Client: What chemical problem does this site on ferric uptake regulation protein pose for an antibody?

Consultant: It mixes charge with grease. Arginines and aspartates lie along a helix and the following loop, beside a hydrophobic patch, so a binder must cover nonpolar surface while compensating charged groups for the water they lose.

Client: Here is the target: MRMTEQRRVIARVLDGADDHPDVEELYRRSVEVDPKISISTVYRTVRLFEDIGIIERHDFRDGRSRYETVPEEHHDHLIDLKTGQVIEFHSAEIEALQERIAREHGFRLVDHRLELYGIPLKKGDA

And the starting Fv: VH: EVQLVESGGGLVQPGGSLRLSCAASGFTFSKYYMNWVRQAPGKGLEWVGQIRTKSNGYTTHYAESVKGRFTISRDDSKNSLYLQMNSLKTEDTAVYYCARQWNPTSSLDYWGQGTTVTVSS VL: DIVMTQTPLSLSVTPGQPASISCKSSQSLLSRFFLILLNWVLQKPGQSPQRLIYELDERDSGVPDRFSGSGSGTDFTLKISRVEAEDVGVYYCMQSLKLPTFGQGTKLEIK

Folding the sequences together gives this model.
């Protein structure tokens, strides 16, 4: 894949994103680095990375598509049903349990997806 | 503009505890990962640990040499980063720096001036 | 952990002459987004560390163009085309592909 200067900026924004930005947020972050980047360049670059499998598109109930890197270490998701905010998490305990269950049924676990959906807990501990 | 100021260093005996602070200003602190890096006298830089953002669940990571003894925390309302150091060893003697990081794969772009921790009998 | 190995550990250079510092990583620093996540940090005498170069070859703000970074895979080089007195200090390579790790440092002196 040829890395133009503008693709390098967009890659930088994506490579470490931990908050699942949509294309408009990716665009805002990219133009802070290089004001010449167009939203169409962002769309094309995101599509290119999605096509080669290094990001995934997630569609949410609010009608927006958000993007995350496909991690080398698997990250699970907790989704705020009110806002669509995605919290990435990783639990060695959950992964160990998943592997044990697979072995108990005669399988070597290759991959998994875990998405949790929730509502924020009430403030009030103070 | 961007400023990171460490404090809380001092002399402590082995087995003791100390808490370091890093006060941040000139940027939106809550959007950045924060790191602790240390430098023993006459030695090179050693990464100590990292705390991520609220959207990441404030996840922490530690170097093996400090895991279980050190705890990193942050208070985004006070623009402050903390390092709680317990069960200190003479090997923990170093200048401790806080350093800013935009995302998990970015470099450490701004560093504080450091605070000195001496662990000695 | 990704191990970073610098050579030389000490370098003495006549002002106006070039300098070159090597850094080798125990594994490739090429990210899945085709970025090379090798960085250089300078610690001048009596000062805290400061970023010099990031993403292999991007100079930080205010860094003179006599500094250049290059390399690929696991082999990286920092070059100073003409060393000046203000360049003295310890240079560290640092990878940011994973949790950060540093090379041992290279002390640059003027002779």
């Amino acid at each position: 894949m040829r890395m133009t200067e503008q693709r390098r900026v967009i890659a930088r924004v994506l490579d470490g994103a931990d908050d699942h930005p949509d294309v408009e947020e990716l665009y805002r972050r990219s133009v802070e680095v290089d004001p010449k980047i167009s939203i169409s360049t962002v769309y094309r670059t995101v599509r290119l990375f999605e096509d080669i499998g290094i990001i995934e598109r997630h569609d949410f109930r609010d009608g927006r598509s958000r993007y995350e890197t496909v991690p080398e270490e698997h990250h699970d998701h907790l989704i705020d049903l009110k806002t669509g905010q995605v919290i990435e998490f990783h639990s060695a305990e959950i992964e160990a349990l998943q592997e044990r269950i697979a072995r108990e049924h005669g399988f070597r676990l290759v991959d998994h997806r875990l998405e949790l959906y929730g509502i924020p807990l009430k403030k009030g501990d103070a | 503009e961007v400023q990171l100021v460490e404090s809380g260093g001092g002399l402590v005996q082995p087995g003791g505890s100390l808490r370091l602070s890093c006060a941040a200003s000139g940027f939106t602190f809550s959007k950045y990962y924060m790191n602790w890096v240390r430098q023993a006298p006459g030695k090179g830089l050693e990464w100590v640990g990292q705390i991520r953002t609220k959207s990441n669940g404030y996840t922490t990571h530690y170097a093996e040499s400090v895991k279980g003894r050190f705890t990193i925390s942050r208070d985004d309302s006070k623009n402050s980063l903390y390092l709680q150091m317990n069960s200190l060893k003479t090997e923990d003697t170093a200048v401790y720096y806080c350093a800013r990081q935009w995302n998990p794969t970015s470099s450490l772009d701004y560093w504080g001036q450091g605070t000195t921790v001496t662990v000695s009998s | 952990d990704i191990v970073m190995t610098q050579t030389p550990l000490s370098l003495s250079v006549t002002p106006g002459q070039p300098a070159s510092i090597s850094c080798k990583s125990s594994q490739s620093l090429l990210s899945r987004f085709f970025l090379i996540l090798l960085n250089w940090v300078l610690q001048k005498p009596g000062q805290s560390p400061q970023r010099l170069i990031y993403e292999l070859d991007e100079r930080d703000s205010g860094v003179p163009d006599r500094f250049s970074g290059s390399g690929s895979g696991t082999d990286f080089t920092l070059k100073i085309s003409r060393v000046e007195a203000e360049d003295v200090g310890v240079y560290y390579c640092m990878q940011s592909l994973k949790l950060p790790t540093f090379g041992q440092g290279t002390k640059l002196e003027i002779k």

Numbering is sequential along each chain. H: and L: mark the antibody's heavy and light chains, and target residues have no prefix.

Consultant: All structures and binding effects here are computed estimates, untested by experiment.

Client: What does L:E58L, in CDR-L2, do?

Consultant: Computed binding goes up sharply, and this variant becomes the running best. Leucine still rests against R8 but gives up the glutamate's salt bridge to it, while L:E55 loses its packing against R12. Those losses alone don't explain the gain. Since L:E55 and L:D57 already pair with R8, another acid may cost more in desolvation and repulsion than it repays.

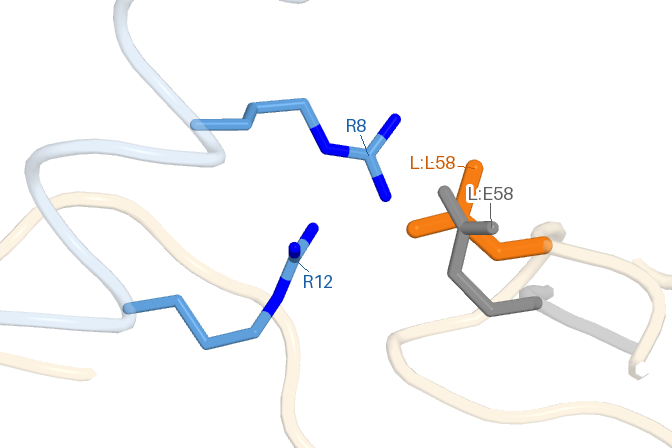
L:E58L near R8 and R12, with the old side chain gray, the new one orange and target residues blue. In every panel, a dashed line is a polar contact in that particular model; the text counts only contacts that most of the models share.

Client: Keeping that leucine, what about L:E55D in the same loop?

Consultant: It scores below the running best. Glutamate forms salt bridges with R8 and R12, and its backbone hydrogen-bonds to R8. Aspartate retains only the R12 bridge, and L:L58 also leaves R8. The shorter acid probably cannot span both arginines.

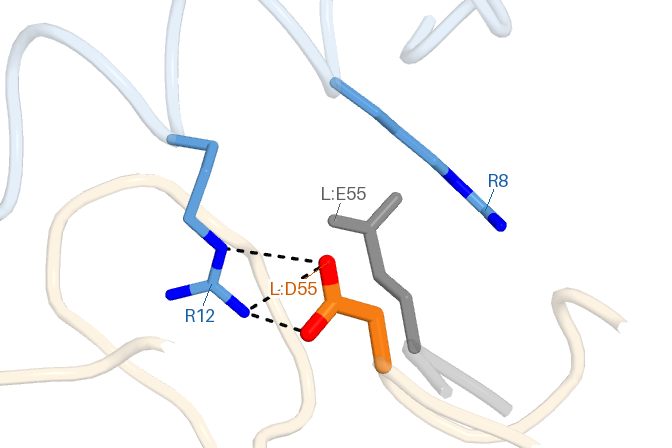
L:E55D beside R8 and R12.

Client: And H:N56Y, in CDR-H2?

Consultant: That is expected to hurt. Asparagine only grazes D18 in this comparison, whereas tyrosine lies against it. The ring may screen the carboxylate from water without supplying a hydrogen bond in return.

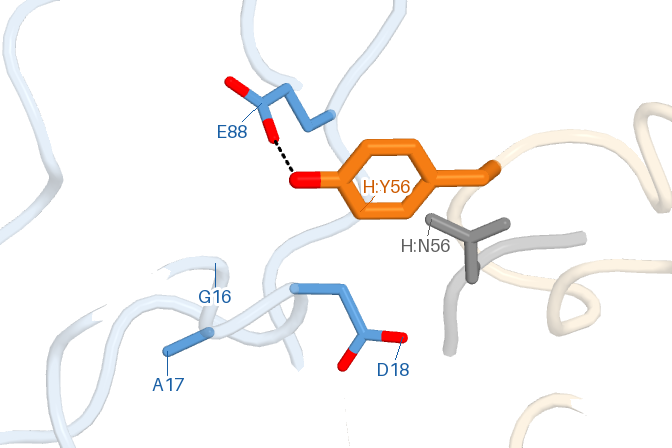
H:N56Y with G16, A17, D18 and E88.

Client: How does L:S31D, in CDR-L1, fare?

Consultant: It is predicted to be severely damaging. Serine sits at the edge of D15, so an acid here plausibly brings charge repulsion. The variant cannot be placed reliably on the target, leaving its contacts unknown.

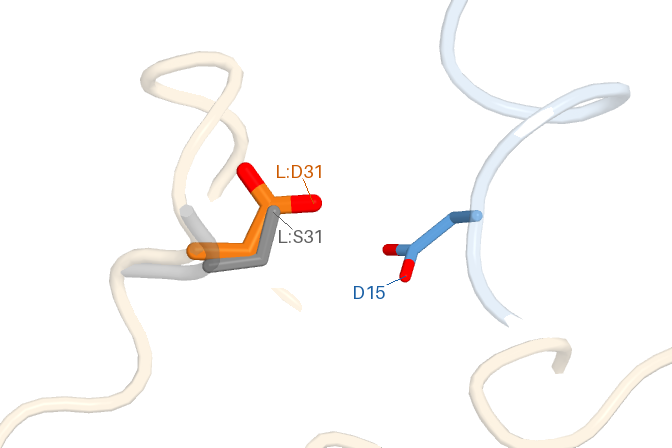
L:S31D near D15, with the variant superimposed on the earlier design's pose.

Client: What happens with H:T105Y, in CDR-H3?

Consultant: Computed binding goes down. Threonine touches D15 and hydrogen-bonds to it, while tyrosine keeps the contact without the bond. Its hydroxyl probably projects too far to serve the same partner.

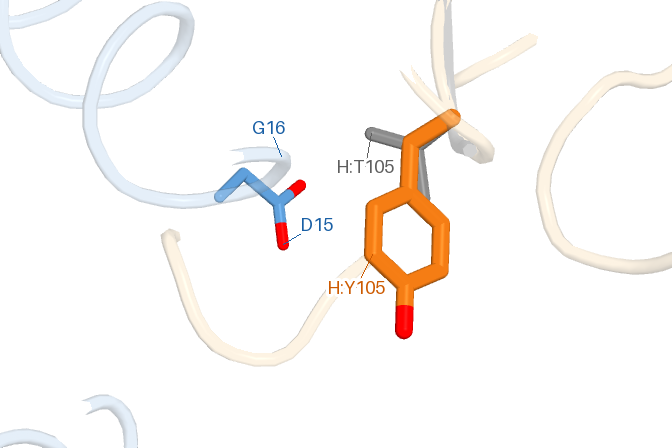
H:T105Y with D15 and G16, the old binder overlaid on the new pose.

Client: And next door, H:P104R?

Consultant: This is predicted to stabilize the complex, and it joins L:E58L in the running best. Proline simply leans on G16. Arginine keeps that contact, hydrogen-bonds to the D15 backbone and forms a backbone-to-backbone bond with G16, although H:T53 loses its bond to D18. Proline has no amide hydrogen to donate, so the benefit may come from freeing the main chain.

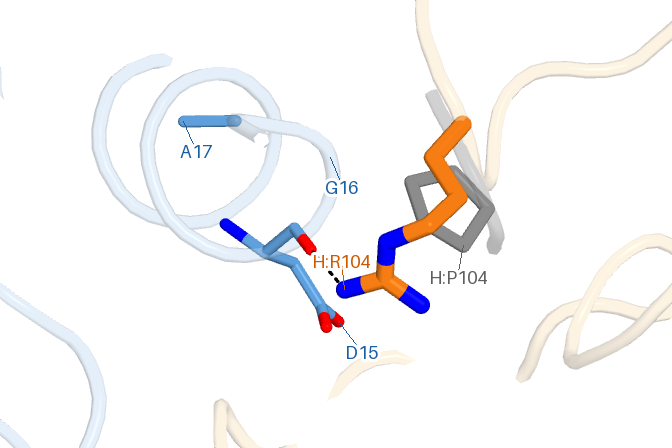
H:P104R alongside D15, G16 and A17.

Client: What of H:Y33K, in CDR-H1?

Consultant: It scores below the new running best. The tyrosine's hydrogen bond to D18 becomes a salt bridge, and H:R104 gains one with E72, but H:W102 comes away from R12, V13 and V33. The lost tryptophan packing seems to outweigh the new charge pairs.

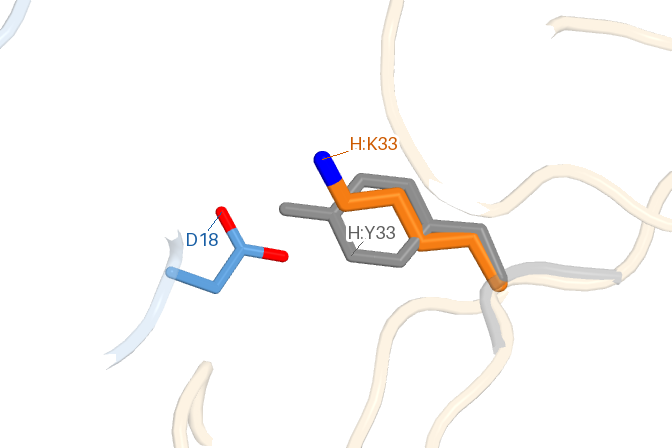
H:Y33K and D18, with the old binder aligned to the new pose.

Client: Back in CDR-L1, how about L:S31R?

Consultant: Computed binding drops steeply. In the running best, serine hydrogen-bonds to D15. Arginine makes a salt bridge there, but the antibody shifts, separating H:R104 from G16 and breaking the bond from H:Y33 to D18. With both charges disfavored, the position probably needs something small and neutral.

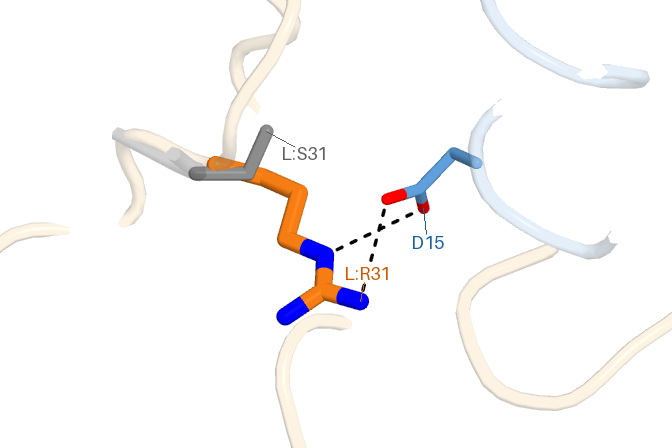
L:S31R and D15, with the old binder superimposed on the new pose.

Client: What does H:N56S do in CDR-H2?

Consultant: It is predicted to be tolerated, with about the same result, so the running best keeps asparagine. That residue now both touches D18 and hydrogen-bonds to it. Serine preserves just the bond, suggesting that the polar group matters more than the packing.

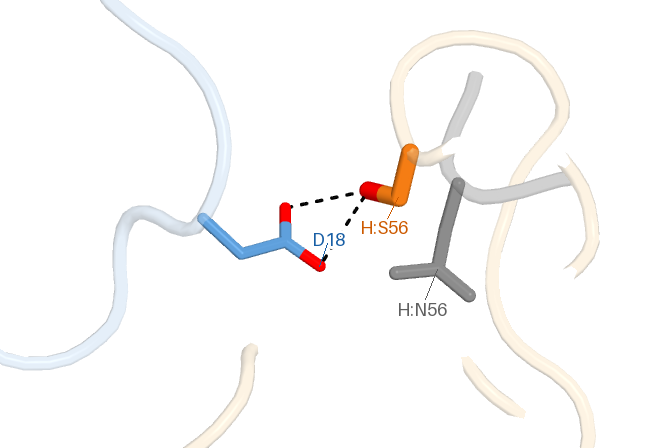
H:N56S next to D18.

Client: And L:F33Q, in CDR-L1?

Consultant: It is predicted to destabilize the complex greatly. Phenylalanine nestles among A11, L14, D15, F49, I54, I55 and T69. Glutamine adds hydrogen bonds to T69 and the I54 backbone but loses F49 and I55, while neighboring L:F34 lets go of M3, F49 and I52. Polar bonds apparently cannot replace a ring filling this largely hydrophobic patch.

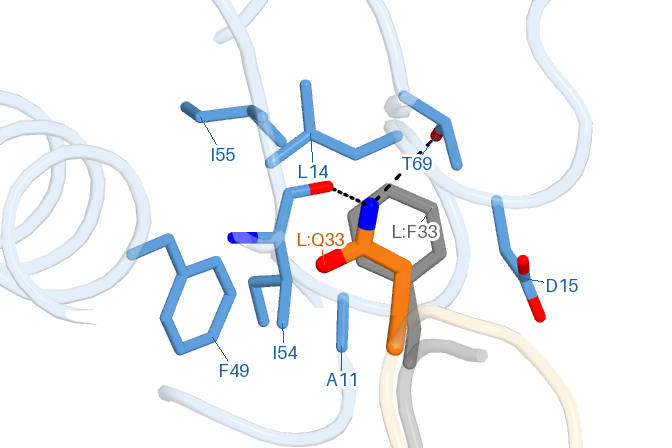
L:F33Q among A11, L14, D15, F49, I54, I55 and T69.

Client: Where does H:R104L, in CDR-H3, land?

Consultant: About level with the running best, which retains arginine. Leucine loses the bond to the D15 backbone but keeps both the G16 contact and the main-chain bond. That supports the idea that replacing proline matters more than adding charge.

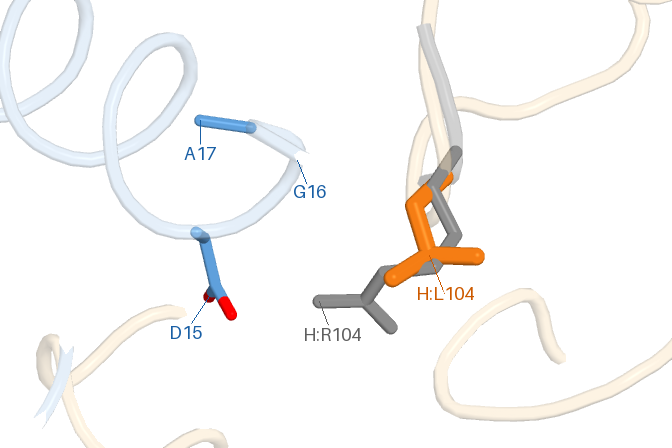
H:R104L with D15, G16 and A17.

Client: What about L:E55W, in CDR-L2?

Consultant: It scores far below the running best. Tryptophan lies against R12, sacrificing the salt bridges to both arginines and the backbone bond to R8. Elsewhere, H:W102 loses R12, L:L35 loses R8 and L:F34 loses F49. Its bulk probably compounds the missing charge by disturbing other contacts.

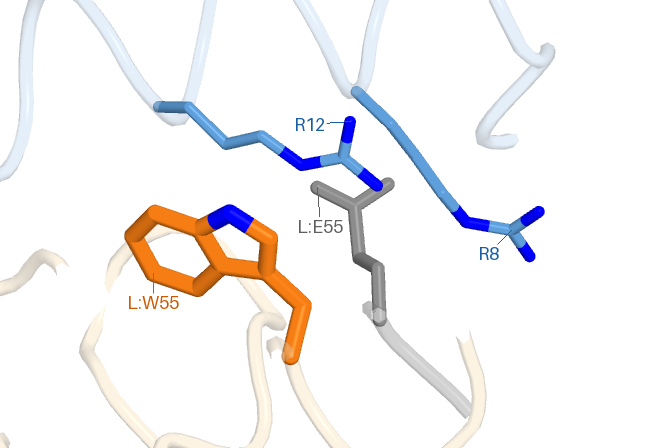
L:E55W near R8 and R12.

Client: And L:E55Y?

Consultant: It is expected to hurt, though less severely. Tyrosine likewise trades the glutamate's polar bonds for contact with R12, which H:W102 loses. R8 also parts from L:D57 and L:L58. Together, the mutations here suggest that both negative charge and reach matter.

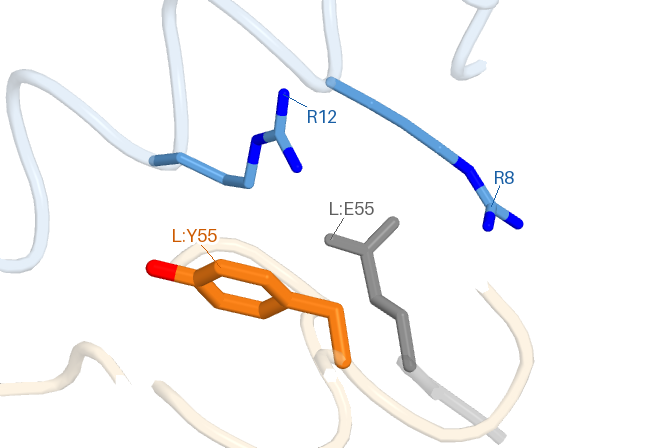
L:E55Y with R8 and R12.

Client: How does H:Y33H, in CDR-H1, compare?

Consultant: Computed binding is essentially unchanged, and tyrosine stays. Histidine merely brushes D18, so the tyrosine's hydrogen bond looks dispensable. Unlike lysine, it leaves the H:W102 contacts intact, perhaps because a ring here supports the neighboring loop.

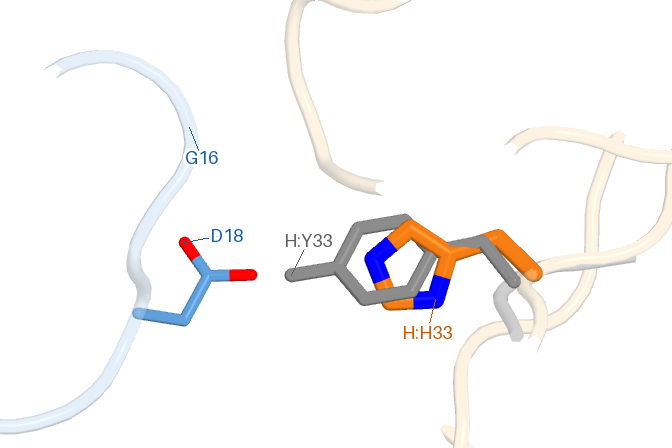
H:Y33H beside G16 and D18.

Client: What is the effect of H:N103G, in CDR-H3?

Consultant: It is predicted to be damaging. Asparagine hydrogen-bonds to the R12 backbone and rests against G16, whereas glycine offers only a faint contact with G16. H:W102 loses R12 and V33, although H:S55 gains a bond to D18. Removing the side chain probably both releases an anchor and loosens the loop.

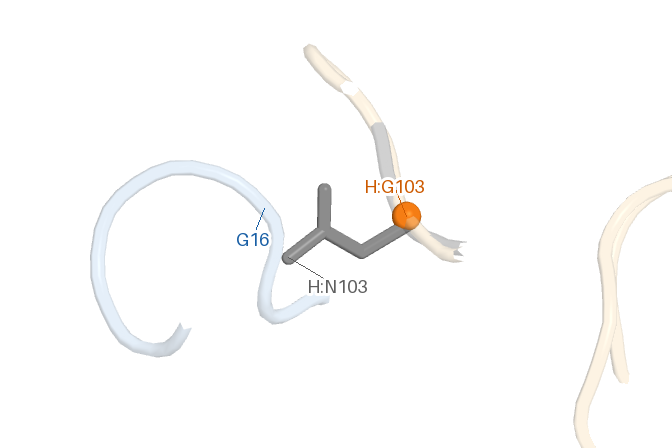
H:N103G near G16, with the old binder overlaid on the new pose.

Client: Which design comes out best overall?

Consultant: L:E58L+H:P104R, which scores far above the start, with moderate confidence in its predicted interface. Its sequence is: VH: EVQLVESGGGLVQPGGSLRLSCAASGFTFSKYYMNWVRQAPGKGLEWVGQIRTKSNGYTTHYAESVKGRFTISRDDSKNSLYLQMNSLKTEDTAVYYCARQWNRTSSLDYWGQGTTVTVSS VL: DIVMTQTPLSLSVTPGQPASISCKSSQSLLSRFFLILLNWVLQKPGQSPQRLIYELDLRDSGVPDRFSGSGSGTDFTLKISRVEAEDVGVYYCMQSLKLPTFGQGTKLEIK

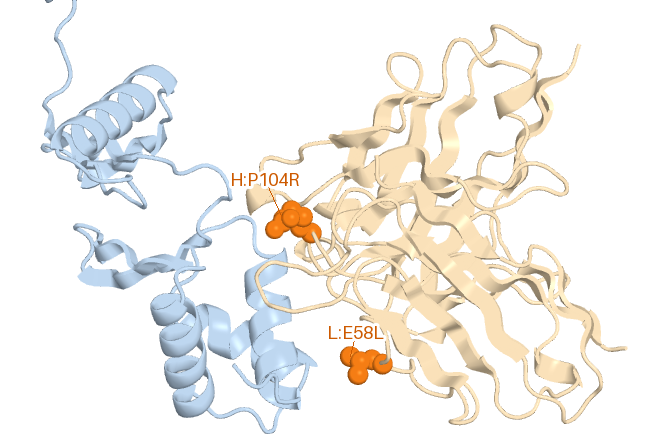
The whole final complex, with the target pale blue, the binder pale orange and the side chains that differ from the start as orange spheres.

Client: So what does this target want from a binder?

Consultant: The predictions favor hydrophobic side chains over the patch around F49, particularly the ring of L:F33, with L:F34 alongside. At R8 and R12 they favor well-placed acids: L:E55 reaching both arginines and L:D57 pairing with R8, but leucine over a further glutamate at L:58. Facing D15, they prefer the small hydroxyl residues L:S31 and H:T105.

In CDR-H3, they favor H:W102 lying across R12, V13 and V33, H:N103 holding the target's backbone, and a residue at H:104 whose main chain can bond to G16, with arginine and leucine serving about equally. Near D18 there is some latitude: asparagine or serine at H:56, and tyrosine or histidine at H:33.

They argue against charge at L:31, a polar replacement for L:F33, a shorter acid or an aromatic at L:55, tyrosine at H:56 or H:105, lysine at H:33 and glycine at H:103. A new salt bridge or hydrogen bond is not expected to help here when it comes at the cost of the surrounding packing.